# Side-chain swaps in an antibody against L-dopachrome isomerase

The starting design is an antibody Fv, modelled with loops from both chains resting on L-dopachrome isomerase from Lentisphaerota.

Target sequence: MPLVKVETSVSCDAALKEKIIKALSRICAEETGKPERYVAVVFENDAMISFGGELCSGAWVEVRGIGGLDGKVNQKISHAVCTLLNKELGIATSNIYINFTNVAASDWGCNGTTFG

Starting design: VH: EVQLLESGGGLVQPGGSLRLSCAASGFTFIGYDMSWVRQAPGKGLEWVSSIFRIRGRTYYADSVKGRFTISRDNSKNTLYLQMNSLRAEDTAVYYCARGALFTGNSPDNGAVWGQGTTVTVSS VL: QAVLTQPASLSASPGASASLTCTLRSGINVGKNNIYWYQQKPGSPPQYLLRYYTDSNKQQGSGVPSRFSGSKDASANAGILLISGLQSEDEADYYCMIDHNNDDVFGGGTKLTVL

Folding the sequences together gives this model.
């Protein structure tokens, strides 16, 4: 069950958001090898973001999964996500932070139960 | 321990209807996608339909779209296939299958299969 | 063109190895798809054997002997099931499957004969 959540300072219209959401979903499925139908993507724009005490044009990204997030996979996801957000939003990749979290199946709820 | 038990197969005339049931036990039913897969006599496996565990999203093979309806009752741990406007080419053994669901640190082990129920569509 | 293509039959001797191929249609990249393998004996439902995505992302089915293994041939755009140390009980039909656009798509199956 992978999740990709993006918060960005950049204002986005609905067409651009949909394009990025679809791309993020594919990136996550391909790099983790998990079926895309289990990938959730949340995208939020117009956030106020600072890094190092400076307001910036940037993005904060969280990637979570029930396993399958190791150092090699995470590096590939980081590269693909940063490339996508730089291309589509114009954000310098140095202003994109990504956090990766492996989650136990018992800690992931769905449909009134957990996966564990 | 994991068990899937299909029922509701039988002989039916073309244009008729049948409802198949699949009773599930030994696992957390609502945590899994479920599927129907059929096998015509002497033929290979053909995916028929799947239902997602979330929001009940459904998918159908083109050969059955508009005629078959997959559903589930999570309170009864039961999967259903409503088959309408049946045709001779629908004659097959119908298997209930637990879909591939990733759990823990690894993807799930692929489908767990029931024993099947036979549907014969003949004049 | 079929999404997955498997040879209809294959024969091999006891103790030898059999290499079963599952070729994906042009436009569907084997490198981006999990390849699932199932065994079916006459009169029985299919049984899950294994899944292969990469060497670090694969899974053996419960109770499936280690002589069954999966791989991919990128140049042929194919998934591969290798059965080493063939035994008479390995005589069966073998199906590959992918999850393509939320559809579970099966190959046509290969009948393995152990002579």
């Amino acid at each position: 069950m992978p999740l990709v959540k993006v918060e960005t300072s950049v204002s986005c219209d609905a067409a651009l958001k949909e394009k990025i959401i679809k791309a993020l979903s594919r990136i996550c499925a391909e790099e983790t090898g998990k079926p895309e139908r289990y990938v959730a993507v949340v995208f939020e724009n117009d956030a106020m973001i600072s890094f190092g005490g400076e307001l910036c044009s940037g993005a904060w990204v969280e990637v979570r999964g029930i396993g399958g997030l190791d150092g090699k996979v995470n590096q590939k996801i980081s590269h693909a996500v940063c490339t996508l957000l730089n291309k589509e939003l114009g954000i310098a990749t140095s202003n994109i932070y990504i956090n990766f979290t492996n989650v136990a199946a018992s800690d992931w709820g769905c449909n009134g139960t957990t996966f564990g | 321990e994991v068990q899937l038990l299909e029922s509701g197969g039988g002989l039916v005339q073309p244009g008729g209807s049948l409802r198949l049931s699949c009773a599930a036990s030994g696992f957390t039913f609502i945590g899994y996608d479920m599927s129907w897969v059929r096998q015509a006599p002497g033929k290979g496996l053909e995916w028929v339909s799947s239902i997602f565990r979330i929001r009940g999203r459904t998918y159908y093979a083109d050969s059955v779209k508009g005629r078959f309806t997959i559903s589930r009752d999570n309170s009864k741990n039961t999967l259903y296939l409503q088959m309408n406007s049946l045709r001779a080419e629908d004659t097959a053994v119908y298997y209930c299958a637990r879909g591939a669901l990733f759990t823990g640190n690894s993807p799930d082990n692929g489908a767990v299969w029931g024993q099947g129920t036979t549907v014969t569509v003949s004049s | 063109q079929a999404v997955l293509t498997q040879p209809a039959s294959l024969s091999a001797s006891p103790g030898a190895s059999a290499s079963l191929t599952c070729t994906l249609r042009s436009g569907i990249n084997v490198g981006k798809n999990n390849i699932y393998w199932y065994q079916q004996k006459p009169g029985s439902p299919p049984q899950y054997l294994l899944r292969y995505y990469t060497d670090s992302n694969k899974q053996q089915g419960s109770g499936v002997p280690s002589r069954f293994s999966g791989s991919k041939d990128a140049s042929a755009n194919a998934g591969i099931l290798l059965i080493s140390g063939l035994q008479s009980e390995d005589e069966a039909d073998y199906y590959c499957m992918i999850d393509h656009n939320n559809d579970d798509v099966f190959g046509g199956g290969t009948k393995l004969t152990v002579l």

Binder residues carry H: for the heavy chain or L: for the light chain, and target residues have no prefix. Numbering runs sequentially along each chain and follows no antibody scheme. Every structure and every change in binding here comes from computation, not from measurement.

The light chain makes mostly polar contacts. L:K32 forms a salt bridge with E30, while L:Y53, L:N57 and L:N34 hydrogen-bond to the backbone of E30, T32 and G33, respectively. The chains meet at R37, which pairs with H:D33 and L:D99 and lies against H:F52. Elsewhere, H:R53 rests on M1, Y38 and F115, H:I30 on T113, and H:F102 on K34.

Each round makes one swap in the parent sequence, meaning the best design so far, and is judged against it.

Round 1. Introduced into the binder, L:N102M gives a lower predicted affinity. The asparagine, in CDR-L3, only grazes R37. Methionine offers that charged neighbour a greasy chain in place of a polar amide, which may suit it less, but the variant has no reliable pose to check this against. The parent sequence stays.

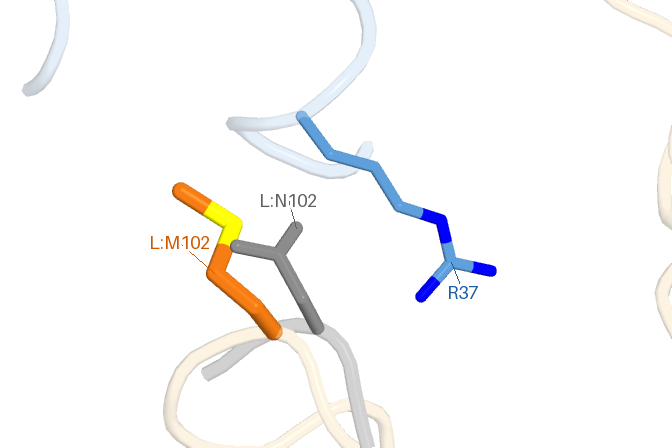
L:N102M beside R37, with the old side chain in gray, the new one in orange and the target in blue. In every panel, a dashed line is a polar contact in that particular model; only those that persist from model to model count as bonds in the text.

Round 2. The binder is altered by H:I54V, and its predicted grip loosens. This CDR-H2 isoleucine makes only glancing contact with C110. Valine keeps the branched shape but is a carbon shorter. With so faint an original contact and no dependable placement of the variant, the loss goes unexplained, and isoleucine is retained.

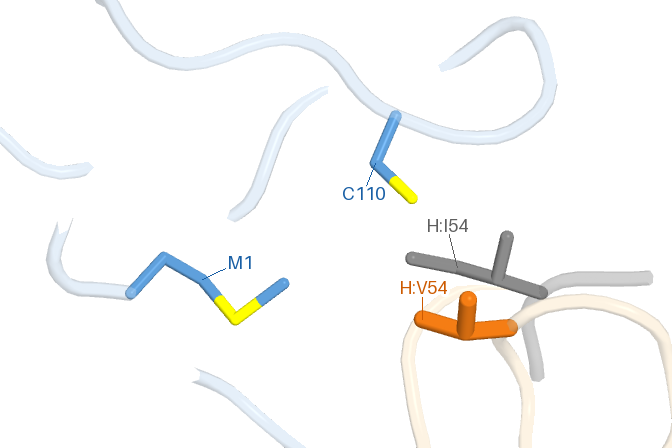
H:I54V with the target's M1 and C110.

Round 3. The L:N34Y variant shows greatly reduced binding in the prediction. In CDR-L1, the asparagine hydrogen-bonds to the backbone of G33. Glycine has no side chain, so a compact amide can approach its main chain closely. Tyrosine probably cannot reproduce that geometry, though the variant's pose is uncertain. The swap is dropped.

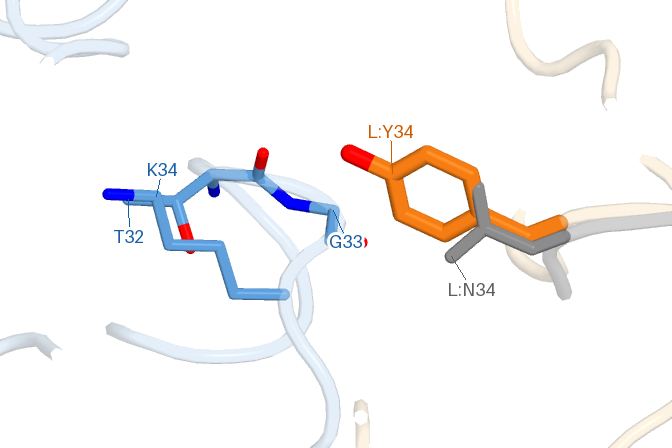
L:N34Y laid onto the parent's pose, with T32, G33 and K34.

Round 4. In a word, the forecast for H:F102V is worse. The CDR-H3 phenylalanine lies against K34, and lysine's long hydrocarbon stem makes a good surface for a ring despite its charged tip. Valine may be too short to cover it, although no trustworthy model of the variant shows this. Phenylalanine stays.

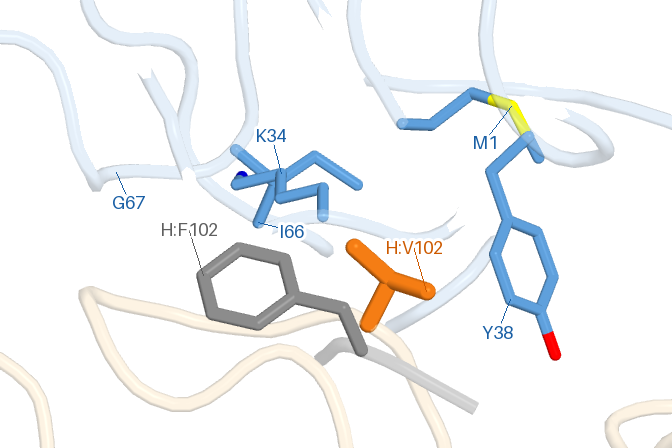
H:F102V among M1, K34, Y38, I66 and G67.

Round 5. Should L:D99P be made, recognition of the target is expected to deteriorate sharply. The aspartate forms a salt bridge from CDR-L3 to R37. Proline removes the charge and also restricts the loop's backbone. Either effect could matter, and the new complex is too uncertain to separate them. The parent sequence is unchanged.

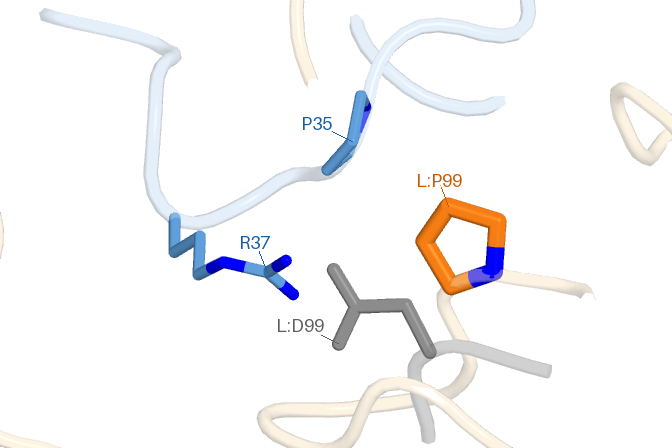
L:D99P with P35 and R37.

Round 6. H:G31L improves predicted binding. Glycine at this CDR-H1 position scarcely reaches F115, whereas leucine settles against both T113 and F115. The likely benefit is that a nonpolar side chain now covers surface that glycine leaves open, shielding part of an aromatic ring from water. H:G31L enters the parent sequence.

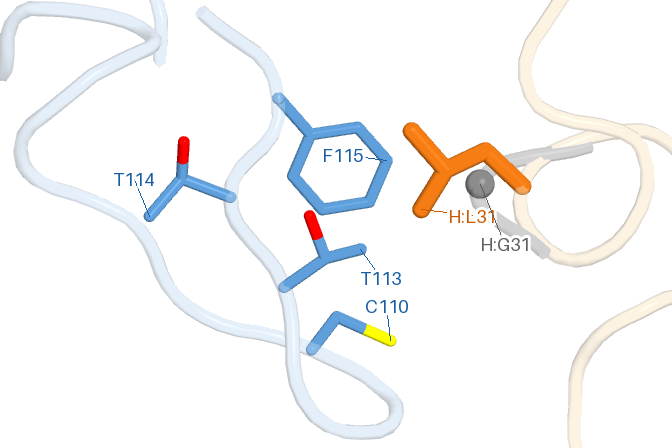
H:G31L with C110, T113, T114 and F115.

Round 7. Placed in this new parent, L:N102Q lowers the computed affinity. Glutamine keeps the amide on a longer arm, and like asparagine it only brushes R37, so the contacts do not explain the difference. Since methionine also loses here, lost polarity cannot be the shared cause, and the position may prefer a short side chain. Asparagine is kept.

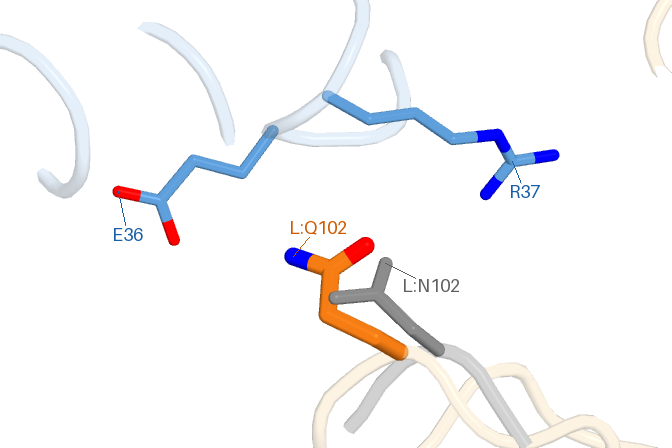
L:N102Q near E36 and R37.

Round 8. With L:N34S, the binder's modelled hold on the target becomes much looser. The asparagine that bonds to the G33 backbone is again replaced, and the variant cannot be placed with confidence. Serine is small and polar, so bulk alone cannot account for both this result and tyrosine's. The amide's particular reach and bonding geometry seem to matter, and the swap is set aside.

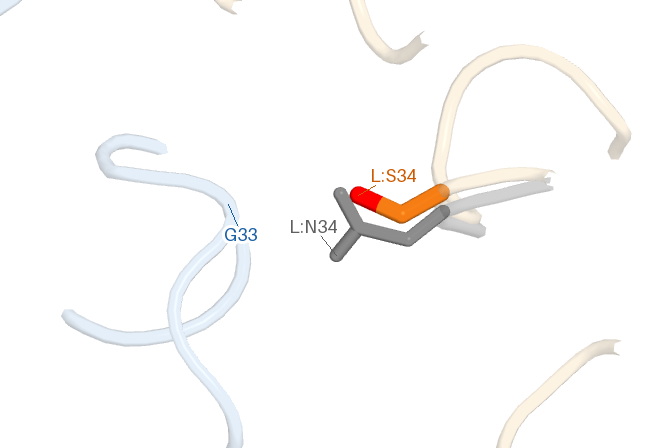
L:N34S laid onto the parent's pose, beside G33.

Round 9. The H:R53F variant shows stronger predicted binding. In the current parent, this CDR-H2 arginine hydrogen-bonds to Y38 and leans on Y38 and F115. Phenylalanine gives up that bond and nestles among M1, Y38, C110 and F115. These aromatic and sulfur-containing residues plausibly suit a neutral ring better than a charged group, which is costly to take out of water. Backbone hydrogen bonds also appear from H:I30 to N111 and from H:F102 to K34, so some of the gain may be indirect. The swap is carried forward.

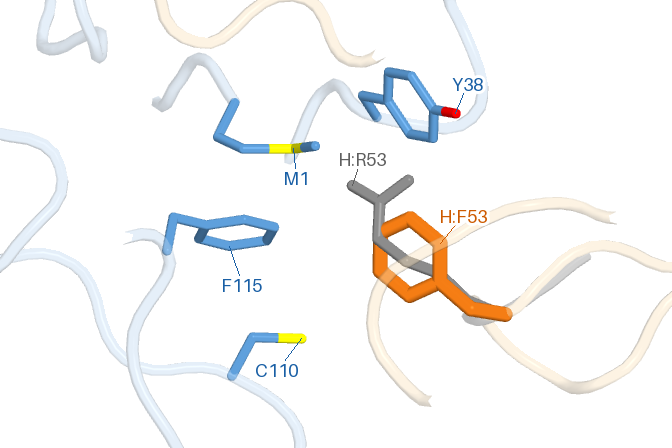
H:R53F with M1, Y38, C110 and F115.

Round 10. The predicted effect of H:T103M is best summed up as neutral. Threonine in CDR-H3 sits against I66 and F115, and methionine meets the same partners. Its extra length apparently adds little, and the threonine hydroxyl seems dispensable. With no clear advantage to the swap, the parent sequence keeps threonine.

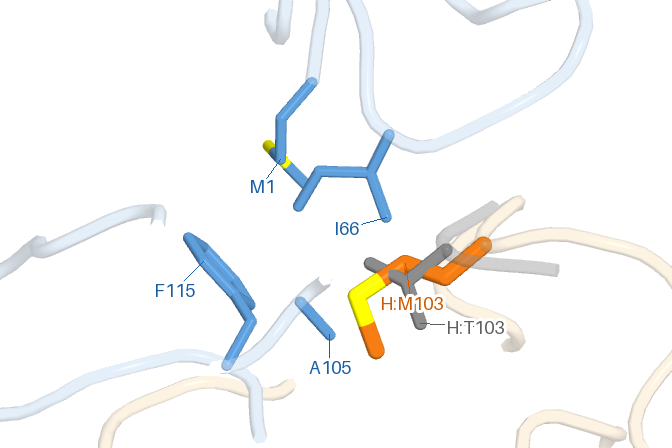
H:T103M with M1, I66, A105 and F115.

Round 11. If H:A111P is made, recognition is predicted to improve. Neither alanine nor proline at this CDR-H3 position keeps a steady contact with the target, so direct interaction does not explain the gain. On the other chain, however, L:N102 acquires a hydrogen bond to R37. Proline may steady the base of its loop and adjust how the chains sit, though that is only an inference. H:A111P joins the parent sequence.

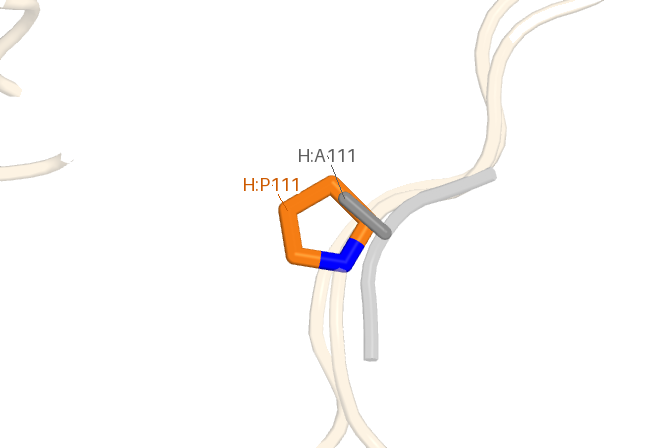
H:A111P, with no target residue close enough to be drawn.

Round 12. L:Y53L weakens computed binding. The CDR-L2 tyrosine hydrogen-bonds to the backbone of E30 and lies against G33, while leucine only skims T32 and G33. Tyrosine combines a flat ring with a hydroxyl, a pairing that seems well matched to exposed main chain, and leucine has neither. Tyrosine remains.

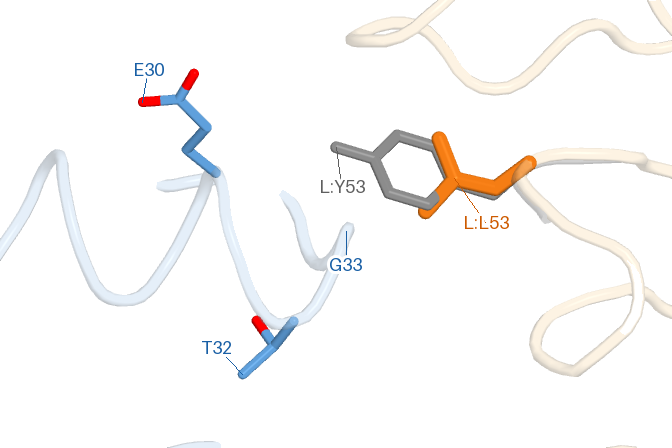
L:Y53L with E30, T32 and G33.

Round 13. Introducing H:D33W severely compromises the predicted affinity. The CDR-H1 aspartate forms a salt bridge with R37, and it both touches and hydrogen-bonds to Y38. Tryptophan merely rests against R37. Its neighbours shift too, as H:F52 gains contact with Y38 and H:I54 loses it. A large ring appears to be a poor substitute for well-placed charge and hydrogen bonding, and the swap is rejected.

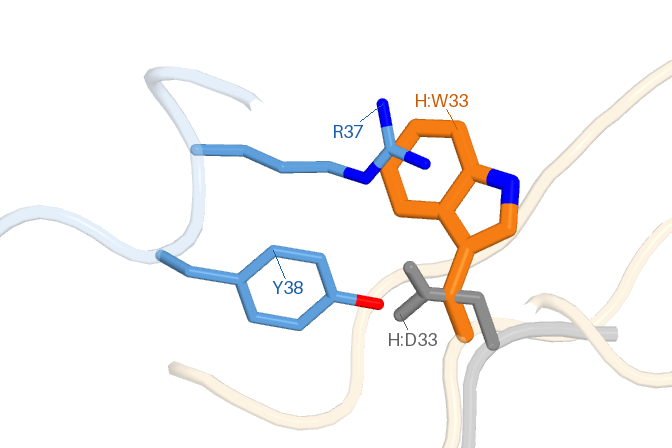
H:D33W with R37 and Y38.

Round 14. The binder is altered by L:N34I, and its expected grip slackens. Isoleucine's side chain cannot hydrogen-bond to the G33 backbone, and it makes only faint contact with G33 and P35. The bond from L:N102 to R37 also disappears. Aromatic, small polar and branched nonpolar replacements all lose here, which points to a need for the asparagine's specific bond. The parent sequence stands.

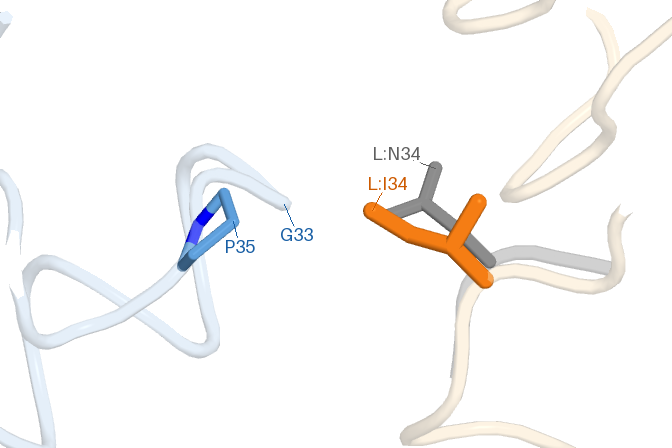
L:N34I with G33 and P35.

The best design of the series carries H:G31L/H:R53F/H:A111P. It is predicted to bind far better than the start, and its interface is modelled with confidence.

Final design: VH: EVQLLESGGGLVQPGGSLRLSCAASGFTFILYDMSWVRQAPGKGLEWVSSIFFIRGRTYYADSVKGRFTISRDNSKNTLYLQMNSLRAEDTAVYYCARGALFTGNSPDNGPVWGQGTTVTVSS VL: QAVLTQPASLSASPGASASLTCTLRSGINVGKNNIYWYQQKPGSPPQYLLRYYTDSNKQQGSGVPSRFSGSKDASANAGILLISGLQSEDEADYYCMIDHNNDDVFGGGTKLTVL

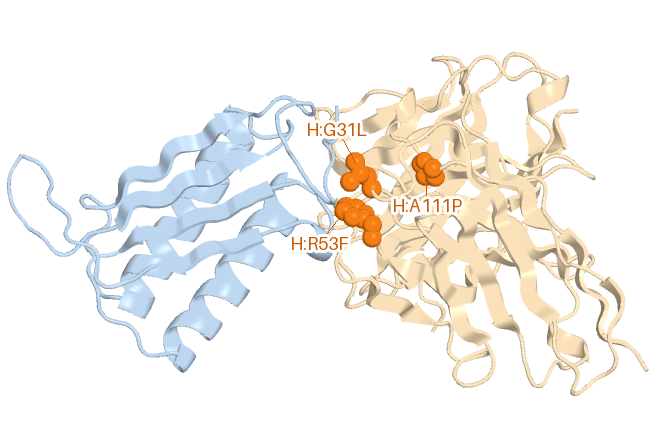
The whole final complex, with the target in pale blue, the binder in pale orange and the side chains of H:G31L/H:R53F/H:A111P as orange spheres.

Against this target, the predictions favor nonpolar cover for the patch formed by M1, Y38, C110, T113 and F115, supplied by the aliphatic H:L31 and the aromatic H:F53. They also favor a ring at H:F102, which in the final model lies against K34, P35 and Y38. H:T103 tolerates methionine without benefit, while H:P111 seems to help from outside the contact surface.

Around R37 and the stretch from E30 to G33, the predictions favor precise polar partners. These are the acidic H:D33 and L:D99 and the short amide of L:N102 for R37, with L:N34 and L:Y53 bonding to the target's backbone. The swaps to avoid are those that trade these polar groups for hydrophobic ones, alter the reach of either asparagine, or trim H:I54 or H:F102 to valine. The largest predicted losses come at H:D33, L:D99 and L:N34.